# Reading a nanobody interface, one side chain at a time

The surface this nanobody covers belongs to a carboxypeptidase regulatory-like domain-containing protein from Bacteroidota. Its strands present leucine, methionine, tyrosine and valine side chains along with an arginine, and its loops add mostly polar and charged groups.

Target: MFLLLISCGSKPNDFYQGLVMDKNGNLIENVSIFEEYDTENRLKTNKKGYFKLNRTSDRIQSLVFVKEGFKTDTIPTVWAQHGEKLNYQFIKNDTTVVRLKTVKSK

Starting nanobody: QVQLQESGGGLVQAGGSLRLSCAASGTNVIIVLMGWYRQAPGKERELVASITRNGSTDYADSVKGRFTISRDNAKNTVYLQMNSLKPEDTAVYYCAVYVLYRGGPGRPAAYWGQGTQVTVSS

Every structure here is modelled, and every effect on binding comes from computation, not experiment. Numbering runs sequentially along each chain, without an antibody scheme. Each candidate makes one substitution in the template, the best nanobody so far.

## CDR3 beside the target's Met21

Problem: The binder's Tyr98 rests against the target's Met21 and Leu27 and hydrogen-bonds to its Gly25 backbone. If we drop Y98L from the panel, do we miss a better binder?

Solution: No, drop it; predicted binding declines sharply. No reliable pose emerges. Leucine is hydrophobic, but presumably cannot replace the ring and its hydroxyl.

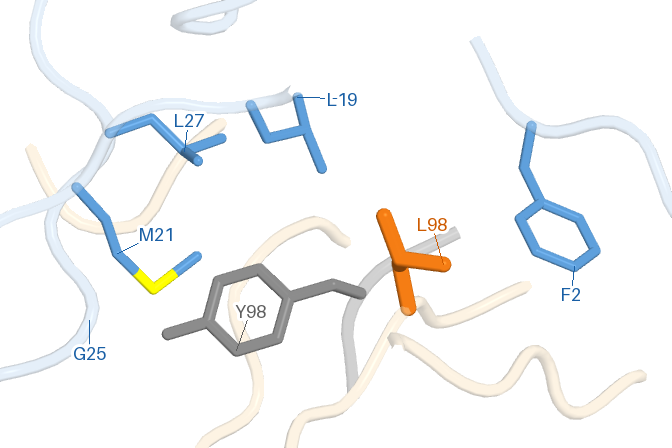
Y98L is shown near target Leu19, Met21, Gly25 and Leu27, with the old side chain gray, the new one orange and the target's residues blue. These views use one predicted model apiece and draw its polar contacts as dashes; only those that persist from model to model count as bonds in the text.

Problem: Y98F keeps the ring that meets target Met21 and Leu27 and removes the hydroxyl. What does it do to the strength of the complex?

Solution: It greatly weakens the modelled complex, leaving the pose uncertain. Since only the hydroxyl differs, the bond to target Gly25 probably matters a great deal.

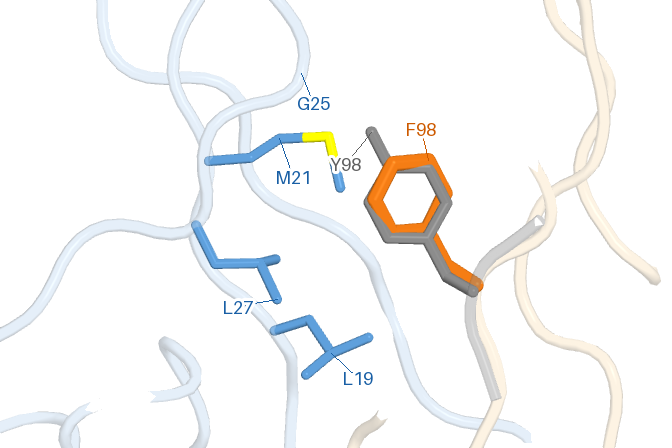
Y98F is shown with target Leu19, Met21, Gly25 and Leu27.

## Along CDR2 and the middle of CDR3

Problem: Ser50 in CDR2 hydrogen-bonds to target Arg99. Suppose we are deciding whether to order S50A. Should it bind better or worse than the template?

Solution: Far worse, by prediction, and with no dependable pose. Alanine lacks the hydroxyl that likely helps the binder's Tyr37 and Asp58 hold that arginine in place.

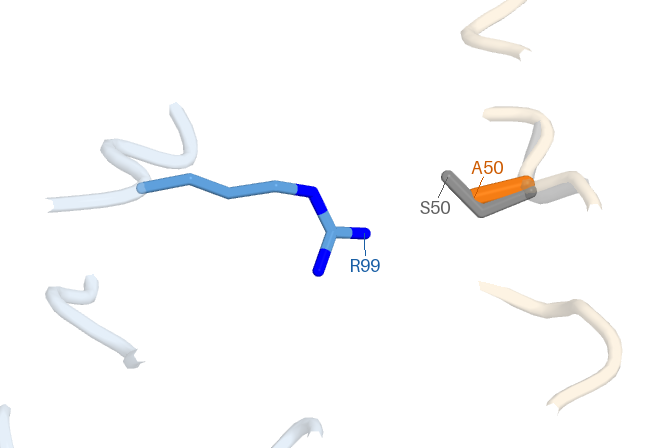
S50A is laid onto the earlier pose beside target Arg99.

Problem: Arg53 in CDR2 has no steady partner on the target. Is R53S likely to gain or lose affinity?

Solution: Likely neither; predicted affinity holds. Serine finds no partner either, suggesting that this side chain contributes little.

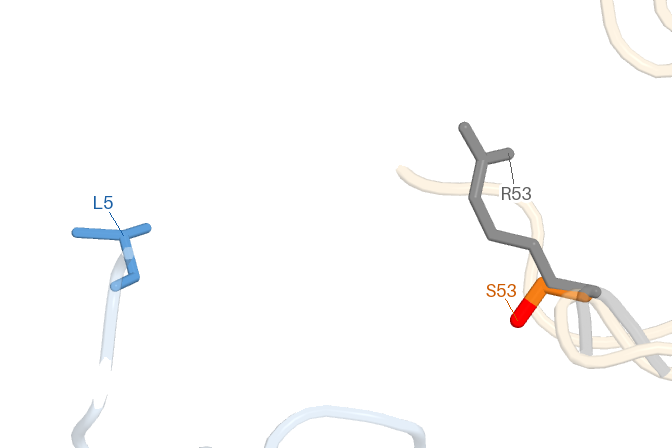
R53S is shown with target Leu5.

Problem: Gly104 in CDR3 makes no lasting contact. Can anyone tell me whether G104T binds more tightly or more loosely than the template?

Solution: Neither; it is predicted to bind about as well. Threonine also stays unengaged, and the loop apparently has room for it.

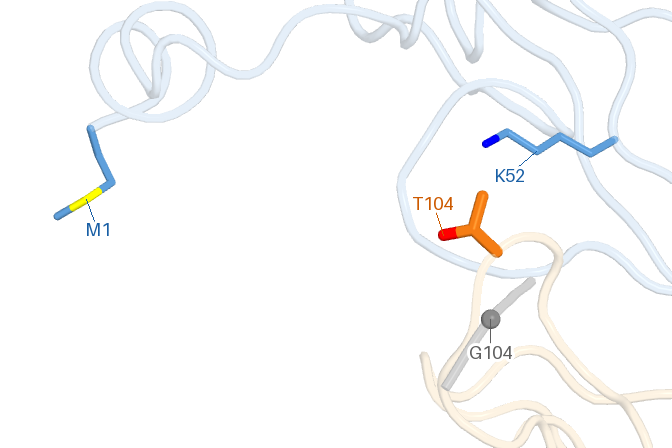
G104T is shown with target Met1 and Lys52.

Problem: Asn54 in CDR2 hydrogen-bonds to target Asp94. Would leaving out N54R cost us a better binder?

Solution: No, computed binding is about the same. Arginine lies against Asp94 and forms a salt bridge with it, but the cost of shedding water and ordering a long side chain may cancel the attraction.

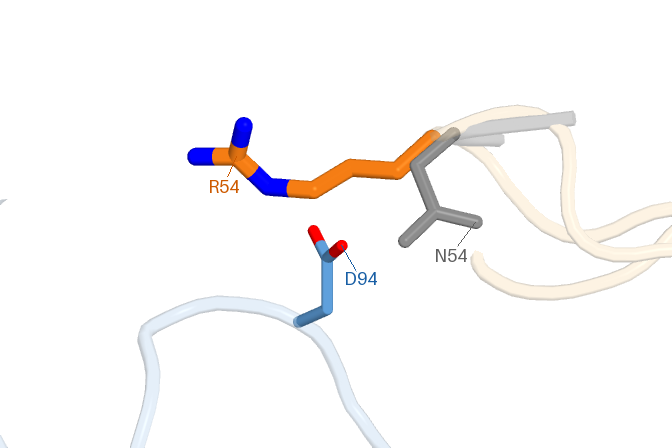
N54R is shown with target Asp94.

Problem: Pro108 in CDR3 nestles against target Leu19, Lys48 and Tyr50. How does P108K affect the strength of the complex?

Solution: The prediction is a much weaker complex, with no convincing pose. A long, positive side chain may crowd this patch and repel Lys48.

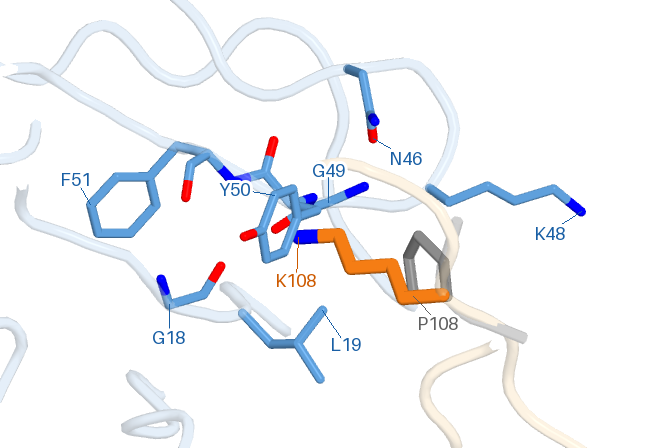
P108K is laid onto the earlier pose near target Leu19, Asn46, Lys48 and Tyr50.

Problem: Ser56 in CDR2 has no consistent contact with the target. If we order S56R, should we expect better or worse binding?

Solution: Better; predicted binding improves, and S56R joins the template. Arginine hydrogen-bonds to the backbone of target Tyr88, plausibly because it reaches where serine cannot. Meanwhile, the binder's Leu33 loses its contact with target Met21.

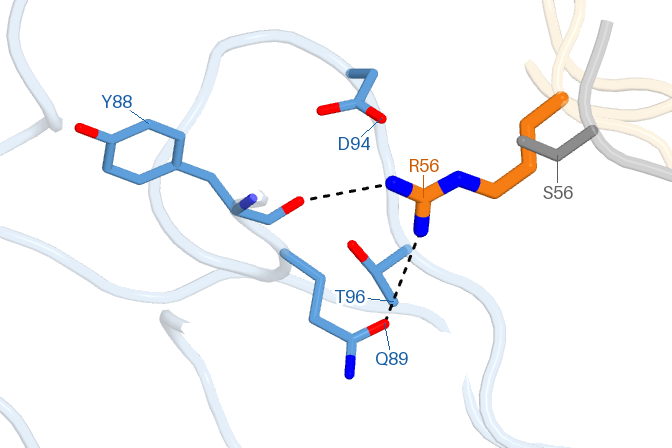
S56R is shown with target Tyr88, Gln89, Asp94 and Thr96.

Problem: Gly103 in CDR3 has no regular partner. Assess whether G103S is likely to gain or lose affinity.

Solution: It is predicted to lose affinity, so glycine stays. Serine makes no steady contact either, and the contacts do not explain the loss.

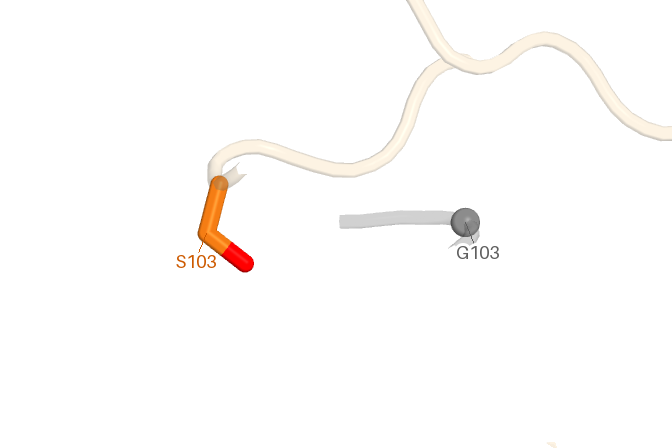
G103S is shown with the old binder laid onto the new pose and no target residue close enough to draw.

## The hydrophobic face of the strands

Problem: The binder's Tyr98 still meets target Met21, Leu27 and the Gly25 backbone. Would you say Y98R binds more tightly or more loosely than the template?

Solution: Much more loosely, the computation says, and no trustworthy pose appears. Arginine can donate hydrogen bonds, but its charge and shape probably suit these hydrophobic neighbors poorly.

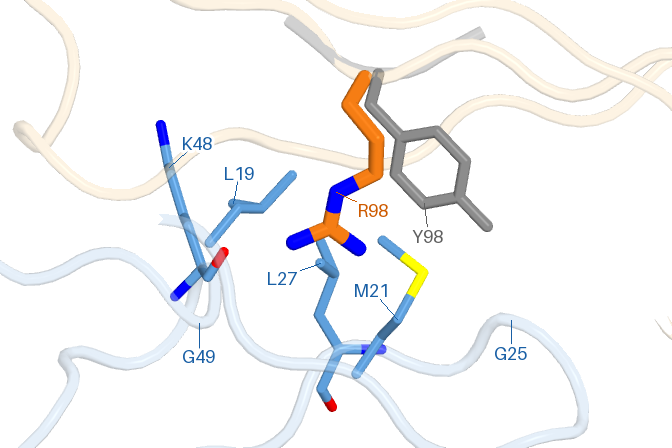
Y98R is laid onto the earlier pose near target Met21, Gly25, Leu27 and Lys48.

Problem: Leu33 in CDR1 leans on target Val97. If we skip L33Q, do we pass over a better binder?

Solution: No, skip it; predicted binding falls steeply, and the pose is unresolved. A polar amide likely makes a poor partner for valine's hydrocarbon.

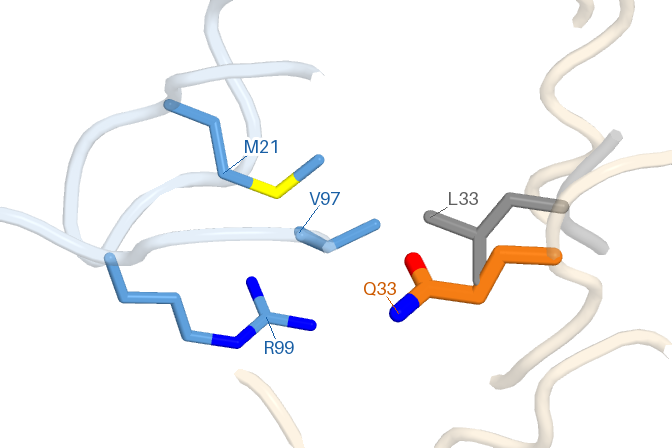
L33Q is shown with target Met21, Val97 and Arg99.

Problem: In the current template, the binder's Pro108 no longer holds a steady target contact. What does P108A do to the strength of the complex?

Solution: It strengthens the modelled complex, and P108A joins S56R in the template. Alanine only grazes target Leu19, Lys48 and Tyr50, which hardly explains the gain. Perhaps a small residue, free of proline's backbone constraint, lets the loop settle where lysine would not fit.

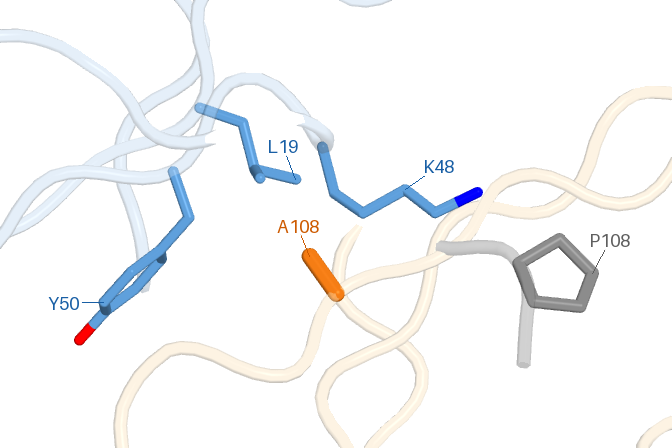
P108A is shown near target Leu19, Lys48 and Tyr50, with the old binder laid onto the new pose.

Problem: Leu100 in CDR3 sits against target Tyr50 and Thr95. Before we order L100F, does it look better or worse than the template?

Solution: Worse; predicted binding drops. Phenylalanine keeps both contacts and adds target Leu19, but the binder's Arg56 loses the hydrogen bond it makes to target Gln89 in this template. The larger ring may shift how the nanobody sits.

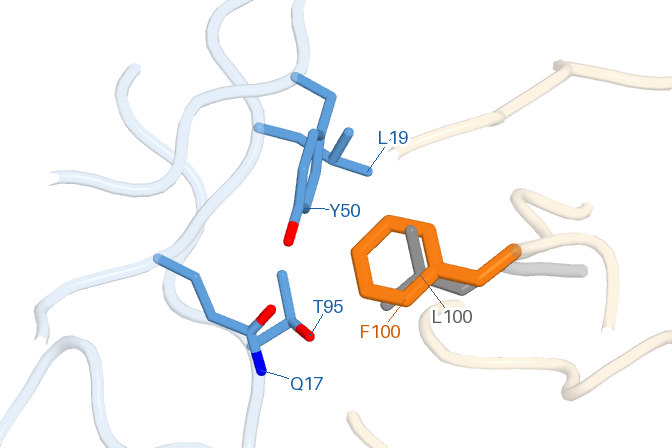
L100F is shown with target Gln17, Leu19, Tyr50 and Thr95.

## Around the target's Asp94 and Gly25 loops

Problem: The binder's Asn54 now both touches and hydrogen-bonds to target Asp94. Should N54Y gain or lose affinity?

Solution: Probably neither; computed affinity holds. Tyrosine lies against Asp94 without the hydrogen bond, suggesting that this bond is dispensable.

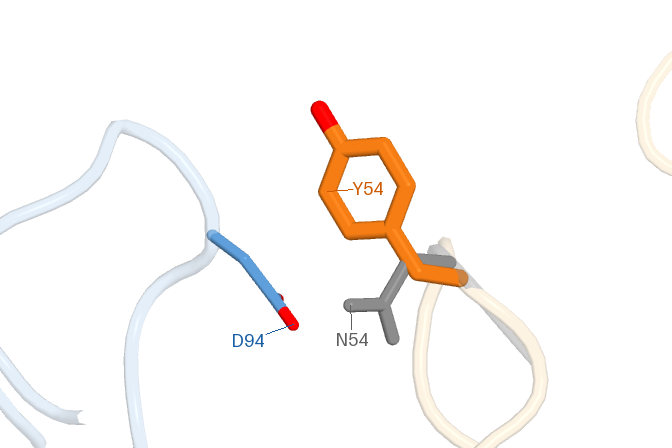
N54Y is shown with target Asp94.

Problem: Y98S puts a short, hydroxyl-bearing side chain where the binder's tyrosine meets target Met21, Leu27 and Gly25. Who can say whether it binds more tightly or more loosely?

Solution: Far more loosely in the prediction, with no settled pose. Taken with the other substitutions here, this suggests that the site needs both the hydroxyl and the ring that positions it.

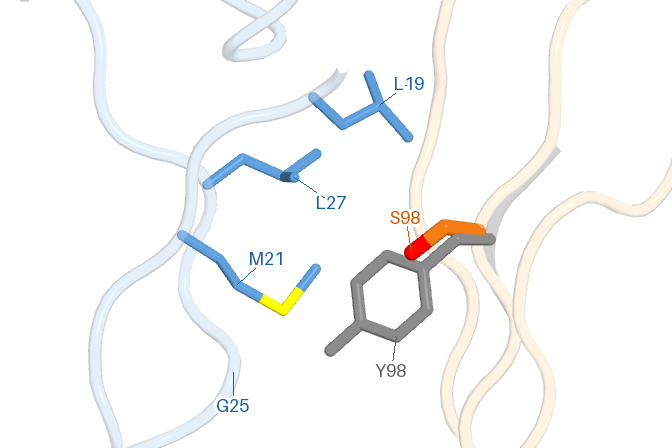
Y98S is shown with target Leu19, Met21, Gly25 and Leu27.

Problem: N54G removes the binder side chain that touches and bonds to target Asp94. Would dropping this candidate mean missing a better binder?

Solution: No, it is predicted to bind about the same, and the template stands. Glycine bonds to Asp94 through its backbone, and the binder's Thr52 gains a hydrogen bond to the same residue. The binder's Arg56 trades target Gln89 for the Tyr88 backbone. These rearrangements may compensate for the missing side chain.

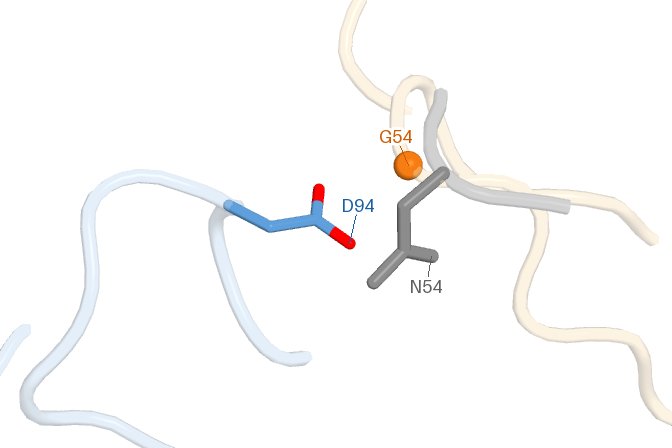
N54G is shown with target Asp94.

Problem: L100I moves the branch point of the binder side chain resting on target Tyr50 and Thr95. What happens to the strength of the complex?

Solution: Nothing notable in the model, so leucine stays. Isoleucine keeps target Tyr50 and exchanges Thr95 for Leu19, apparently an even trade for a side chain of the same size.

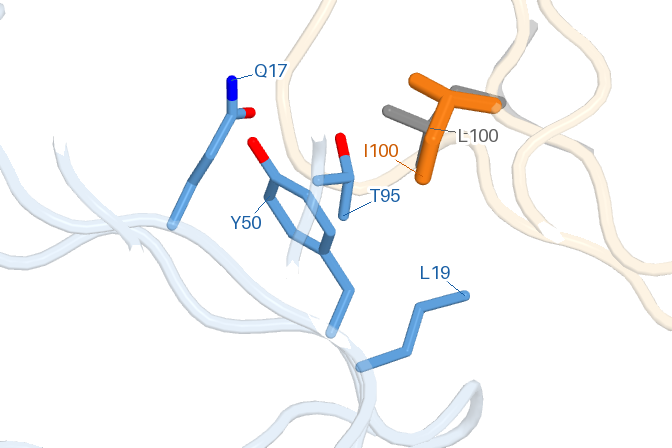
L100I is shown with target Gln17, Leu19, Tyr50 and Thr95.

## The whole interface

The best design carries S56R and P108A. It is predicted to bind far better than the starting nanobody, with moderate confidence in the modelled interface.

Final nanobody: QVQLQESGGGLVQAGGSLRLSCAASGTNVIIVLMGWYRQAPGKERELVASITRNGRTDYADSVKGRFTISRDNAKNTVYLQMNSLKPEDTAVYYCAVYVLYRGGPGRAAAYWGQGTQVTVSS

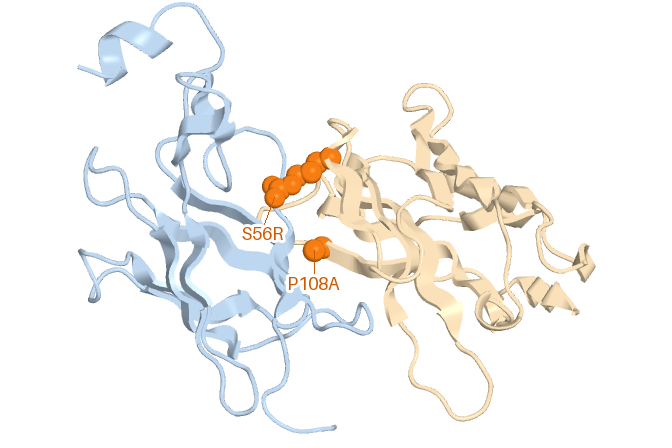
The final complex is shown with the target pale blue, the binder pale orange and the S56R and P108A side chains as orange spheres.

What, then, does this target want? The predictions favor keeping three binder anchors: Tyr98, with both ring and hydroxyl, against target Met21, Leu27 and Gly25; Ser50, with its hydroxyl toward target Arg99; and hydrophobic Leu33 against target Val97. The binder's Asp58 and framework residues Tyr37, Glu44, Arg45, Leu47 and Trp112 also engage Arg99 or the target's Lys23 to Asn26 loop, though no candidate tests them.

Around these anchors, the predictions favor arginine's reach at binder position 56, a small alanine at 108, leucine or isoleucine at 100, and glycine at 103. Positions 53, 54 and 104 tolerate the substitutions tried without benefiting. The predictions argue against lysine at 108, phenylalanine at 100, a polar amide at 33, and removing the hydroxyl at 50 or 98.